The binder covers a patch of strands and loops on the Dual OB-containing domain-containing protein from Bacillota, where aromatic side chains lie among acidic and basic ones. All structures and outcomes here are computed predictions; no binding was measured.

Target sequence: MYKEIILLTMSRKKGGFCTTGIDIKTGNWVRIVSDNESIQHAVTHDDMVYEDESMPQIMDIIKIKCKKYFPNYYQPENYVLNNSYYWEKTGQASIKELLQIHPSEKMPFIFHDTDRCISGTFLKNINEEDRHSLILILPEDVCIHVQEFPEKKKVTLSFNYNGNRYRYMSITDTEFENTYLQYQKGNYKYNQDCLLVISLGDIHTDQMHYKIIAKVLNAD

Starting minibinder, 87 residues: GMTREEKFQMALEATIDQVRDIVEGGDTFENEVGVYYRTYINAGEALFEEDQNENLRKELEKEFPDLEVVVTKMGDDNVRINLIIKN

Predicted starting complex, target first:
């Protein structure tokens, strides 16, 4: 089967990438995974190149040959790629075009509560129809935290969503992170309109799935 | 380089800033143990060694005398700091 998606995230994970987007026909979330369990289903660089060997860019429209639907207890969006085929760029979408097929989501909470993480046990016990691991939101009052710790700097975000403040949320958008790693420690107001793609990460050693900002999309 | 004490003080200062923000936010819940701030702090093991946890707890309670601070090792790579309102 083919999936044709607007690419929204291409974040690094052990062994490759975590790749997600919006199906242009249905407006639904799609997570592209490999069938390689030894790298926890990561998509490798070689799996995701175009025929000219260039890499995809965020907001490319990409046609991807997939083998099967591959959900788990917290990720109902998963499709296994067929790595015998190149990815095919068929266009590029604007933020406006994205929002026409997938408006910013209006949920009471980001993944069921206001915490930065959620237990694997909780996720295993919710109804299948309530499962999701990806959300596109319109935040308000975005604050960037640049913290200095011994031998590292850290960038996190706080923001308001649907009447709740989410604080010190982890981010894996490398471009965004690298920009603010140049700053002195402190708190900075983010004055640009943006959308956030937020993802549940893999289960951590504390048996929690962390809520991770995978992409900051500027609305222009 | 930084000494071990300087590293601890730098990490403590960053942690105090987070606690202040959480307390000013005022978002709490109650259970059978007490009244908790809903937001907790994850501090990686590289920031606070296990032998520093009691000192971290004491310094945070000194800065925030209305709080009971609970520092818990969570798996191999996380130290969780919970904030409980004293009665």
């Amino acid at each position: 089967m083919y999936k044709e998606i607007i690419l929204l995230t291409m974040s690094r994970k052990k062994g490759g990438f975590c790749t997600t987007g919006i199906d242009i026909k249905t407006g639904n979330w799609v997570r592209i995974v490999s069938d390689n369990e030894s790298i926890q289903h990561a998509v490798t660089h070689d799996d995701m190149v175009y025929e000219d060997e260039s890499m995809p860019q965020i907001m490319d429209i990409i046609k991807i040959k997939c083998k099967k639907y591959f959900p788990n207890y917290y990720q109902p969006e998963n499709y296994v790629l067929n790595n015998s085929y190149y990815w095919e760029k068929t266009g590029q979408a604007s933020i406006k075009e994205l929002l026409q097929i997938h408006p910013s989501e209006k949920m009471p909470f980001i993944f069921h509560d206001t915490d930065r993480c959620i237990s694997g046990t909780f996720l295993k016990n919710i109804n299948e129809e309530d499962r999701h691991s990806l959300i596109l939101i319109l935040p308000e009052d975005v604050c960037i935290h640049v913290q200095e710790f011994p031998e590292k700097k850290k960038v996190t975000l706080s923001f308001n969503y649907n009447g709740n403040r989410y604080r010190y949320m982890s981010i894996t958008d490398t471009e965004f992170e690298n920009t603010y790693l140049q700053y002195q420690k402190g708190n900075y107001k983010y004055n640009q309109d943006c959308l956030l793609v937020i993802s549940l990460g893999d289960i951590h050693t504390d048996q929690m799935h962390y809520k991770i900002i995978a992409k900051v999309l500027n609305a222009d | 380089g930084m000494t071990r004490e300087e590293k601890f003080q730098m990490a403590l200062e960053a942690t105090i800033d987070q606690v202040r923000d959480i307390v000013e936010g005022g978002d709490t819940f109650e259970n059978e143990v007490g009244v908790y701030y809903r937001t907790y702090i994850n501090a990686g093991e590289a920031l606070f060694e296990e032998d520093q946890n009691e000192n971290l707890r004491k310094e945070l309670e000194k800065e925030f005398p209305d709080l009971e601070v609970v520092v818990t090792k969570m798996g191999d790579d996380n130290v969780r700091i919970n904030l409980i309102i004293k009665n």

The binder's first helix lies across the target's Phe149, Pro150 and Tyr168, while its strands reach Asp115, Arg116 and the region around Asp206. Residues numbered above 100 always belong to the target, and the rest to the binder. Each variant is built from and compared with the baseline, the best design so far.

## Variant 1: E13V and D21R

In the first helix, Glu13 forms a salt bridge with Lys185, while Asp21 pairs with Arg167 and touches Tyr168. Predicted binding is weaker, so both substitutions are dropped. No reliable complex emerges, plausibly because both bridges are removed and Arg21 would face another arginine.

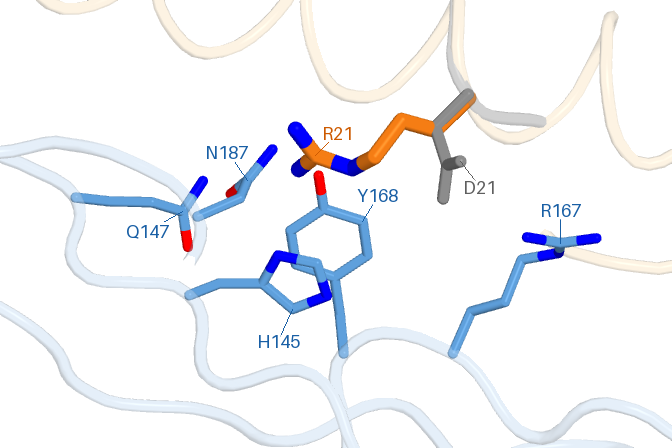
D21R overlaid on the baseline pose near Arg167 and Tyr168, with the old side chain gray, the new orange and target residues blue. Here and below, any dashes link polar atoms that lie close in one sampled model; the text goes by what most predictions agree on, which may be fewer bonds.

## Variant 2: G34H and N55D

Neither Gly34, in the second strand, nor Asn55, in the second helix, steadily touches the target. Predicted affinity increases, and this becomes the baseline.

The new residues make no steady contact either, but the binder shifts. Phe29 meets Asp115, Leu47 meets Pro150 and Met74 meets His204, while Tyr40 and Asn78 lose hydrogen bonds. The benefit appears indirect and cannot be assigned to either substitution.

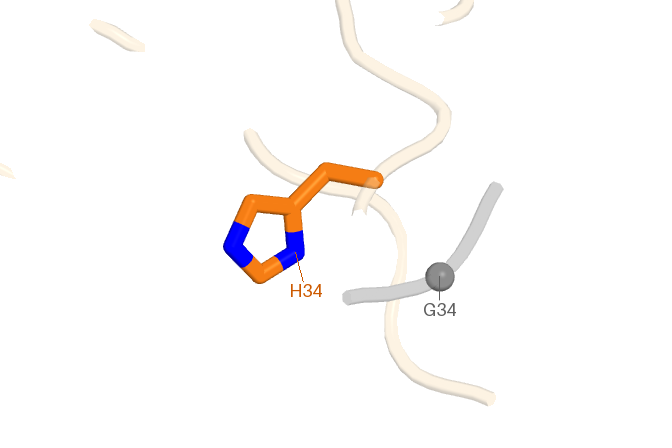
G34H, with no target residue close enough to draw.

## Variant 3: M10K and Q18E

In the first helix, Met10 rests against Glu148, Phe149 and Pro150, and Gln18 against Tyr168. The pair is predicted to impair binding greatly and is discarded. The binder cannot be placed reliably; a charge at Met10's largely nonpolar contact may be costly, though Glu18 could contribute.

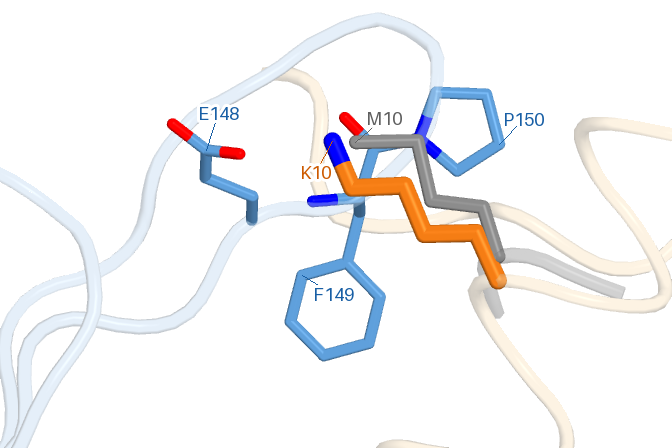
M10K overlaid on the baseline pose beside Glu148, Phe149 and Pro150.

## Variant 4: Q18H and M74Y

Gln18 touches Tyr168, and Met74, in the third strand, lies against His204, Asp206 and Tyr210. Predicted binding is much weaker, and the baseline stands. The model finds no convincing pose, perhaps because rigid rings fit poorly where flexible chains sat.

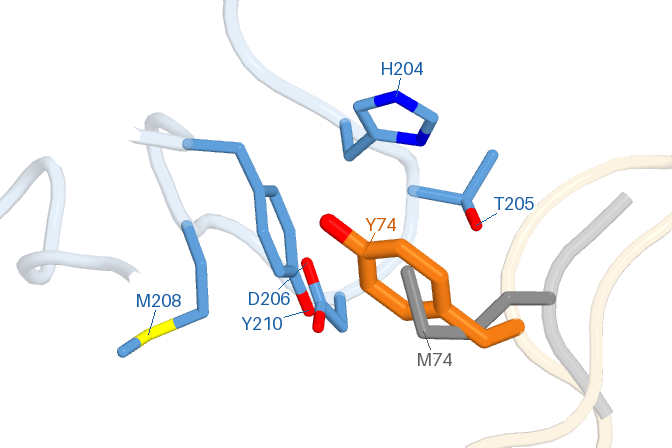
M74Y overlaid on the baseline pose near His204, Asp206 and Tyr210.

## Variant 5: D21V

In this baseline, Asp21 leans on Tyr168 and hydrogen-bonds to it. Predicted affinity decreases sharply, so aspartate stays. The variant has no dependable pose. Valine's side chain offers neither charge nor hydrogen bonds, suggesting that aspartate's polar chemistry matters here.

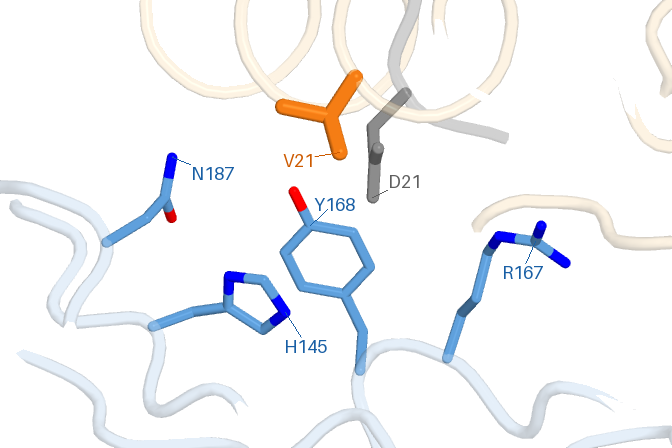
D21V near Arg167 and Tyr168.

## Variant 6: G1S and G44K

Both glycines lie in loops: Gly1 has no steady partner, and Gly44 grazes Phe149. Predicted binding is much stronger, and both substitutions are carried forward.

Ser1 has no steady contact and Lys44 only brushes Glu151, but the pose moves. Ile22 reaches Arg167 and Tyr168, Tyr40 trades its backbone hydrogen bond to Arg116 for a bond to Asp115, and Met74 leaves His204 and Tyr210. Replacing a flexible glycine may help reseat the binder, although neither substitution is tested alone.

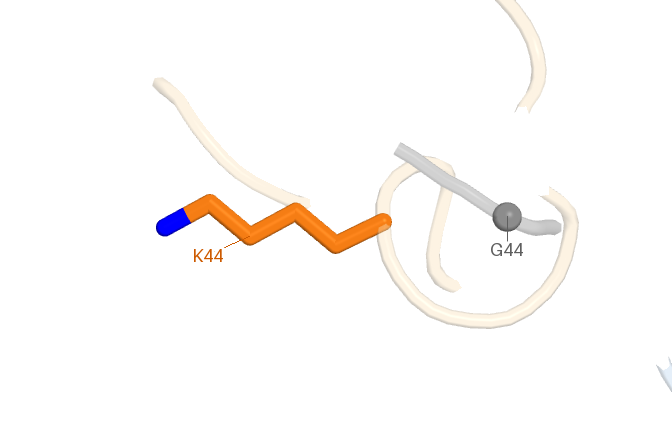
G44K, with the earlier binder overlaid on the new pose and no target residue close enough to draw.

## Variant 7: K7E and I22E

Along the first helix, Lys7 touches Pro150, and Ile22 sits against Arg167 and Tyr168. Predicted affinity decreases greatly, and neither change is kept. No trustworthy complex forms; glutamates may be poor replacements for these hydrocarbon contacts.

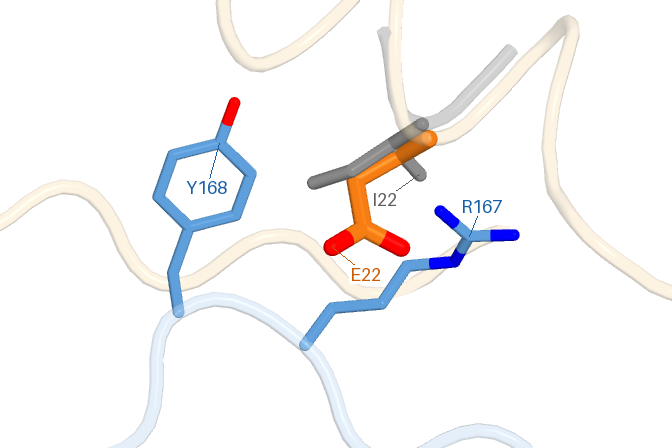
I22E overlaid on the baseline pose beside Arg167 and Tyr168.

## Variant 8: E30K

Glu30, in the first strand, has no steady target contact. Reversing its charge is predicted to impair binding severely, so glutamate remains. Lys30 also lacks a partner, and the contacts do not explain the loss.

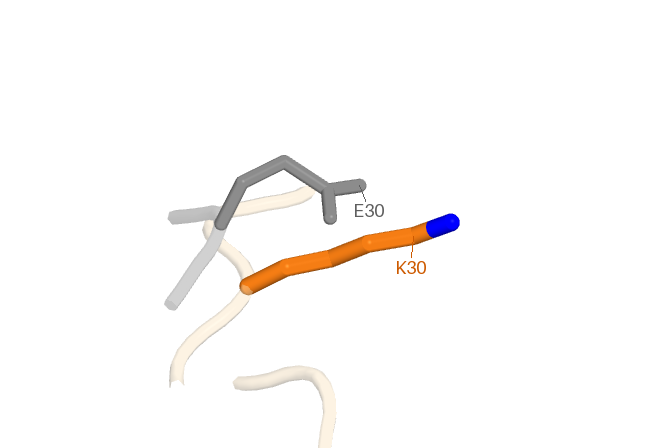
E30K, with no target residue within drawing range.

## Variant 9: F29Q

Phe29, also in the first strand, lightly touches Thr114. Predicted binding is far weaker, and phenylalanine stays. Gln29 makes no steady contact, and packing is lost between Ile22 and Arg167 and between Asp76 and Thr205. The ring may therefore help position other parts of the binder.

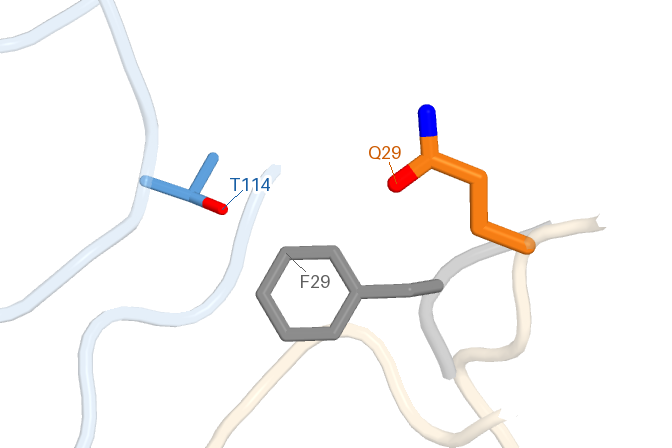
F29Q near Thr114.

## Variant 10: Q18R and Y40F

Gln18 hydrogen-bonds to Gln147 and touches Tyr168. Tyr40, in the second strand, bonds to Asp115 and covers Asp115, Arg116 and Cys117. Predicted affinity decreases steeply, leaving the baseline unchanged. The binder's placement becomes uncertain, possibly through loss of the tyrosine hydroxyl, the added positive charge, or both.

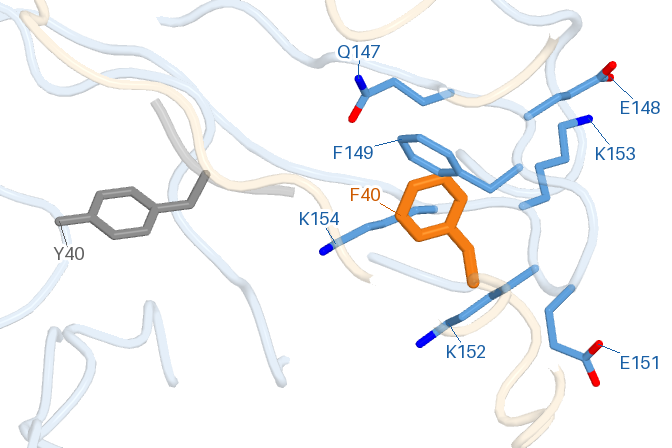
Y40F overlaid on the baseline pose, with Gln147, Phe149 and Glu151 among the residues drawn.

## Variant 11: M74L

Met74 now rests on Asp206. This conservative substitution is predicted to impair binding greatly and is dropped. Leu74 scarcely reaches Asp206. Asn78 gains a hydrogen bond there, but Asp76 loses Thr205 and Glu45 stops packing against Lys154. Methionine's longer, unbranched chain may fit better.

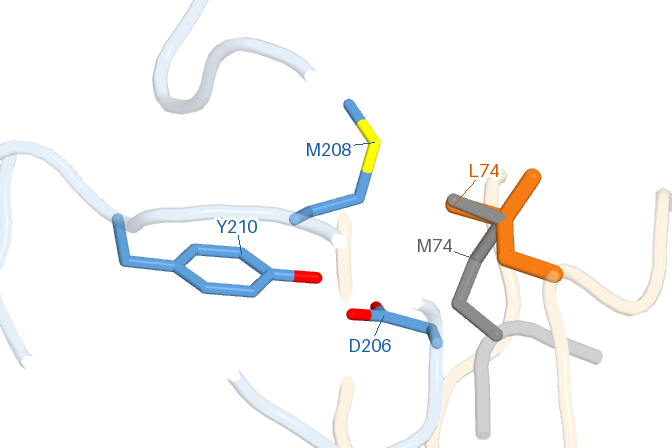
M74L near Asp206, Met208 and Tyr210.

## Variant 12: V33E

Val33 sits in a loop without steady target contact. The substitution is predicted to improve binding and joins the baseline. Glu33 has no steady partner either, but Phe29 settles against Thr114. A polar side chain may suit this loop, though the contacts give no direct explanation.

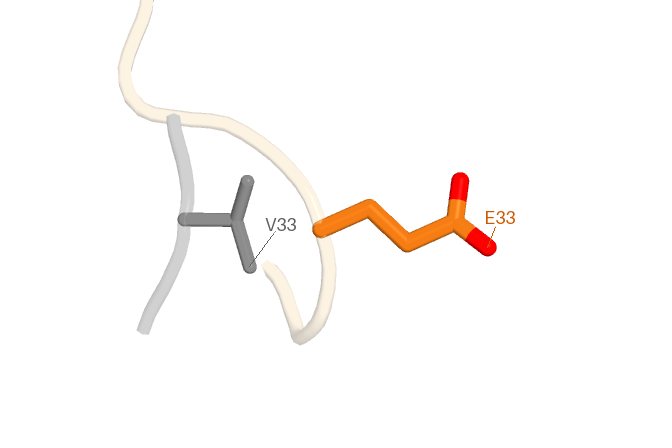
V33E, with the earlier binder overlaid on the new pose and no target residue within drawing range.

## Variant 13: N78M

Asn78, in the fourth strand, touches and hydrogen-bonds to Tyr210. Predicted binding is about the same, so the baseline stays. Met78 keeps the packing without the bond, suggesting that the bond is dispensable or that nonpolar contact compensates.

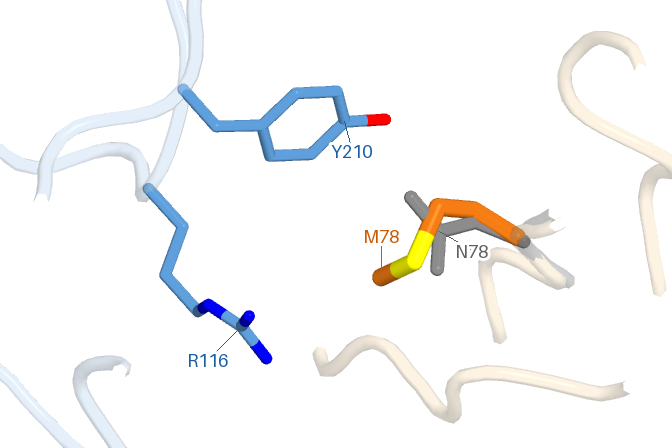
N78M near Arg116 and Tyr210.

## Variant 14: I41Y and N78V

Ile41, in the second strand, lies against Phe149, while Asn78 engages Tyr210. Predicted affinity decreases greatly, and the pair is discarded. Tyr41 still meets Phe149, but Val78 only skims His204, Asp206 and Tyr210. Lys7 gains a salt bridge with Glu151, and Glu45 loses its packing against Lys154. Looser contact at position 78 or extra bulk at 41 could be responsible.

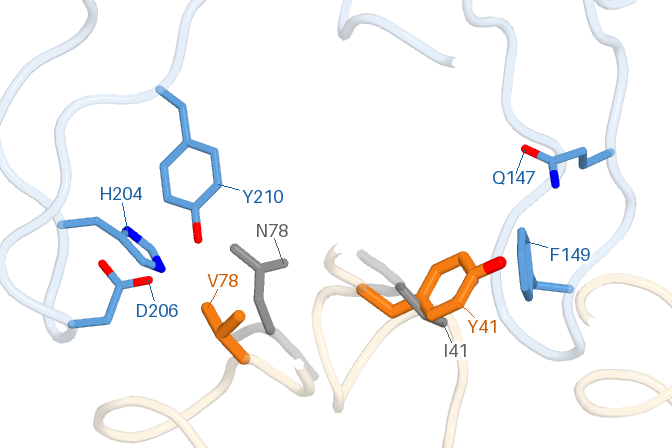
N78V and I41Y with Phe149, His204, Asp206 and Tyr210.

## Variant 15: K7F and E45R

Lys7 touches Pro150. The loop residue Glu45 forms salt bridges with Lys152 and Lys154, and its backbone bonds to that of Glu151. Predicted binding is much weaker, and the baseline holds. No reliable pose appears; arginine would probably repel the lysines, although Phe7 may also matter.

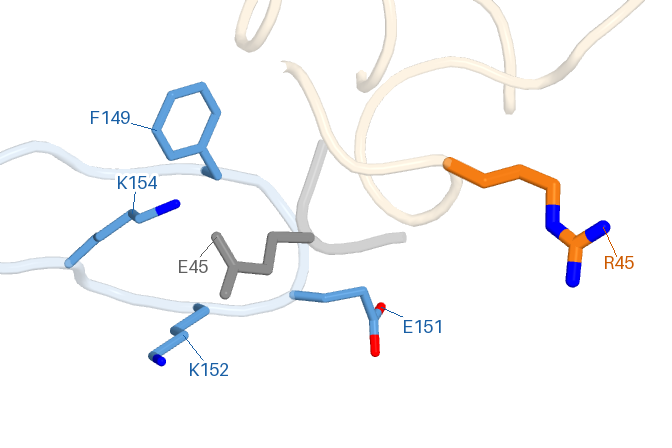
E45R overlaid on the baseline pose near Glu151, Lys152 and Lys154.

## Variant 16: Q18F and M74W

Gln18 contacts Gln147 and Tyr168, and Met74 contacts Asp206. The substitutions are predicted to impair binding severely and are not kept. Phe18 retains Tyr168 but loses the hydrogen bond to Gln147. Trp74 bonds to Asp206 and Thr39 to Arg116, yet Ile22 leaves Arg167 and Tyr168, and Phe29 leaves Thr114. The larger rings may disturb packing elsewhere.

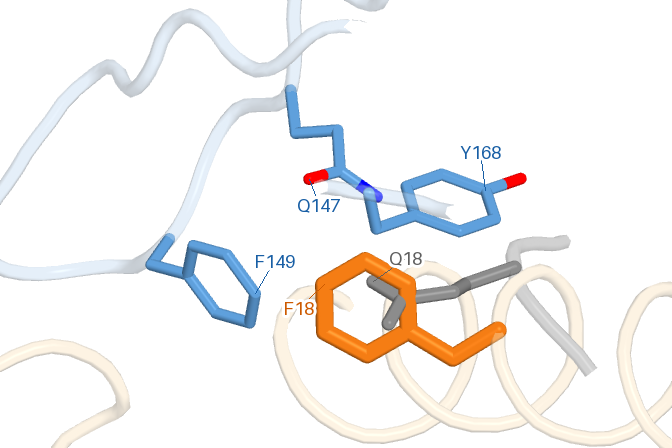
Q18F near Gln147, Phe149 and Tyr168.

## Variant 17: R38W and E45N

Arg38, in the second strand, pairs with Asp115, and Glu45 with Lys152 and Lys154. Predicted affinity decreases sharply, so both original residues stay. The model cannot settle on a pose, plausibly because neutral replacements cannot form these salt bridges.

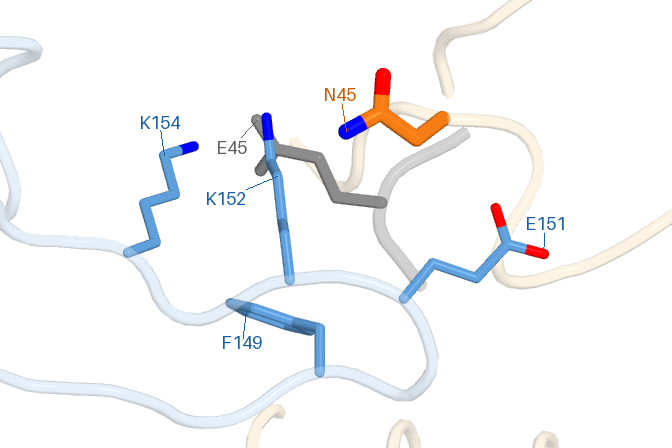
E45N near Glu151, Lys152 and Lys154.

## Variant 18: Q18R and K44E

Gln18 bonds to Gln147 and touches Tyr168, while Lys44 grazes Glu151. Predicted binding is far weaker, and the pair is dropped. Arg18 keeps both contacts, Glu44 forms a salt bridge with Lys152, and Ala14 gains a backbone hydrogen bond to Gln147. However, Arg18 lies close to Arg116, and their repulsion may outweigh those gains.

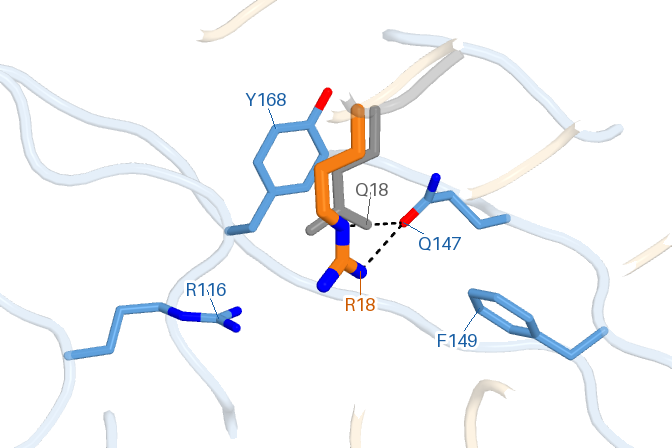
Q18R near Arg116, Gln147 and Tyr168.

## The resulting design

Variant 12 is the best overall, carrying G1S, V33E, G34H, G44K and N55D. Its interface is modelled with confidence, and its predicted binding is much stronger than the starting design's.

Final sequence: SMTREEKFQMALEATIDQVRDIVEGGDTFENEEHVYYRTYINAKEALFEEDQNEDLRKELEKEFPDLEVVVTKMGDDNVRINLIIKN

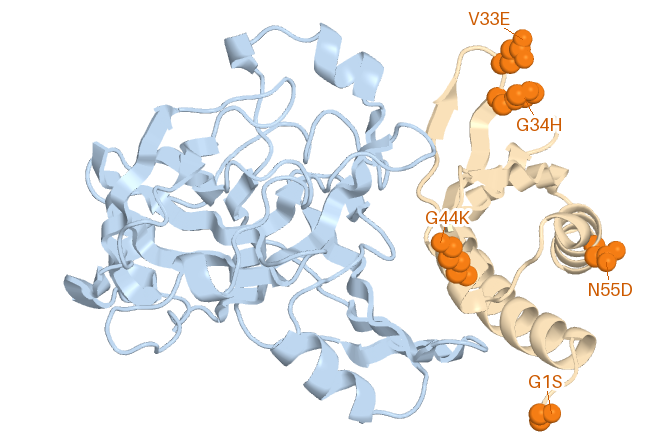
The final complex, with the target pale blue, the binder pale orange and side chains that differ from the start as orange spheres.

## What this target wants

The predictions favor nonpolar cover for the target's Phe149 and Pro150, supplied by the binder's Met10, Ala11, Ala14, Ile41, Ala46 and Leu47. Around Tyr168 they favor neutral, polar Gln18, acidic Asp21 and hydrophobic Ile22. Aromatic Phe29 and Tyr40 suit the Asp115 region, and flexible Met74 suits the surface at Asp206, while position 78 accepts asparagine or methionine against Tyr210. Complementary charges complete the modelled interface: Glu13 with Lys185, Asp21 and Asp27 with Arg167, Arg38 with Asp115, and Glu45 with Lys152 and Lys154.

Single substitutions give the clearest support for keeping Asp21, Phe29, Glu30 and Met74. Paired ones argue, less directly, against breaking salt bridges, charging nonpolar contacts, or placing rings at positions 18 and 74 or arginine at 18. Every predicted gain comes from positions with little or no target contact, so the predictions favor preserving the contacting side chains and exploring the positions around them.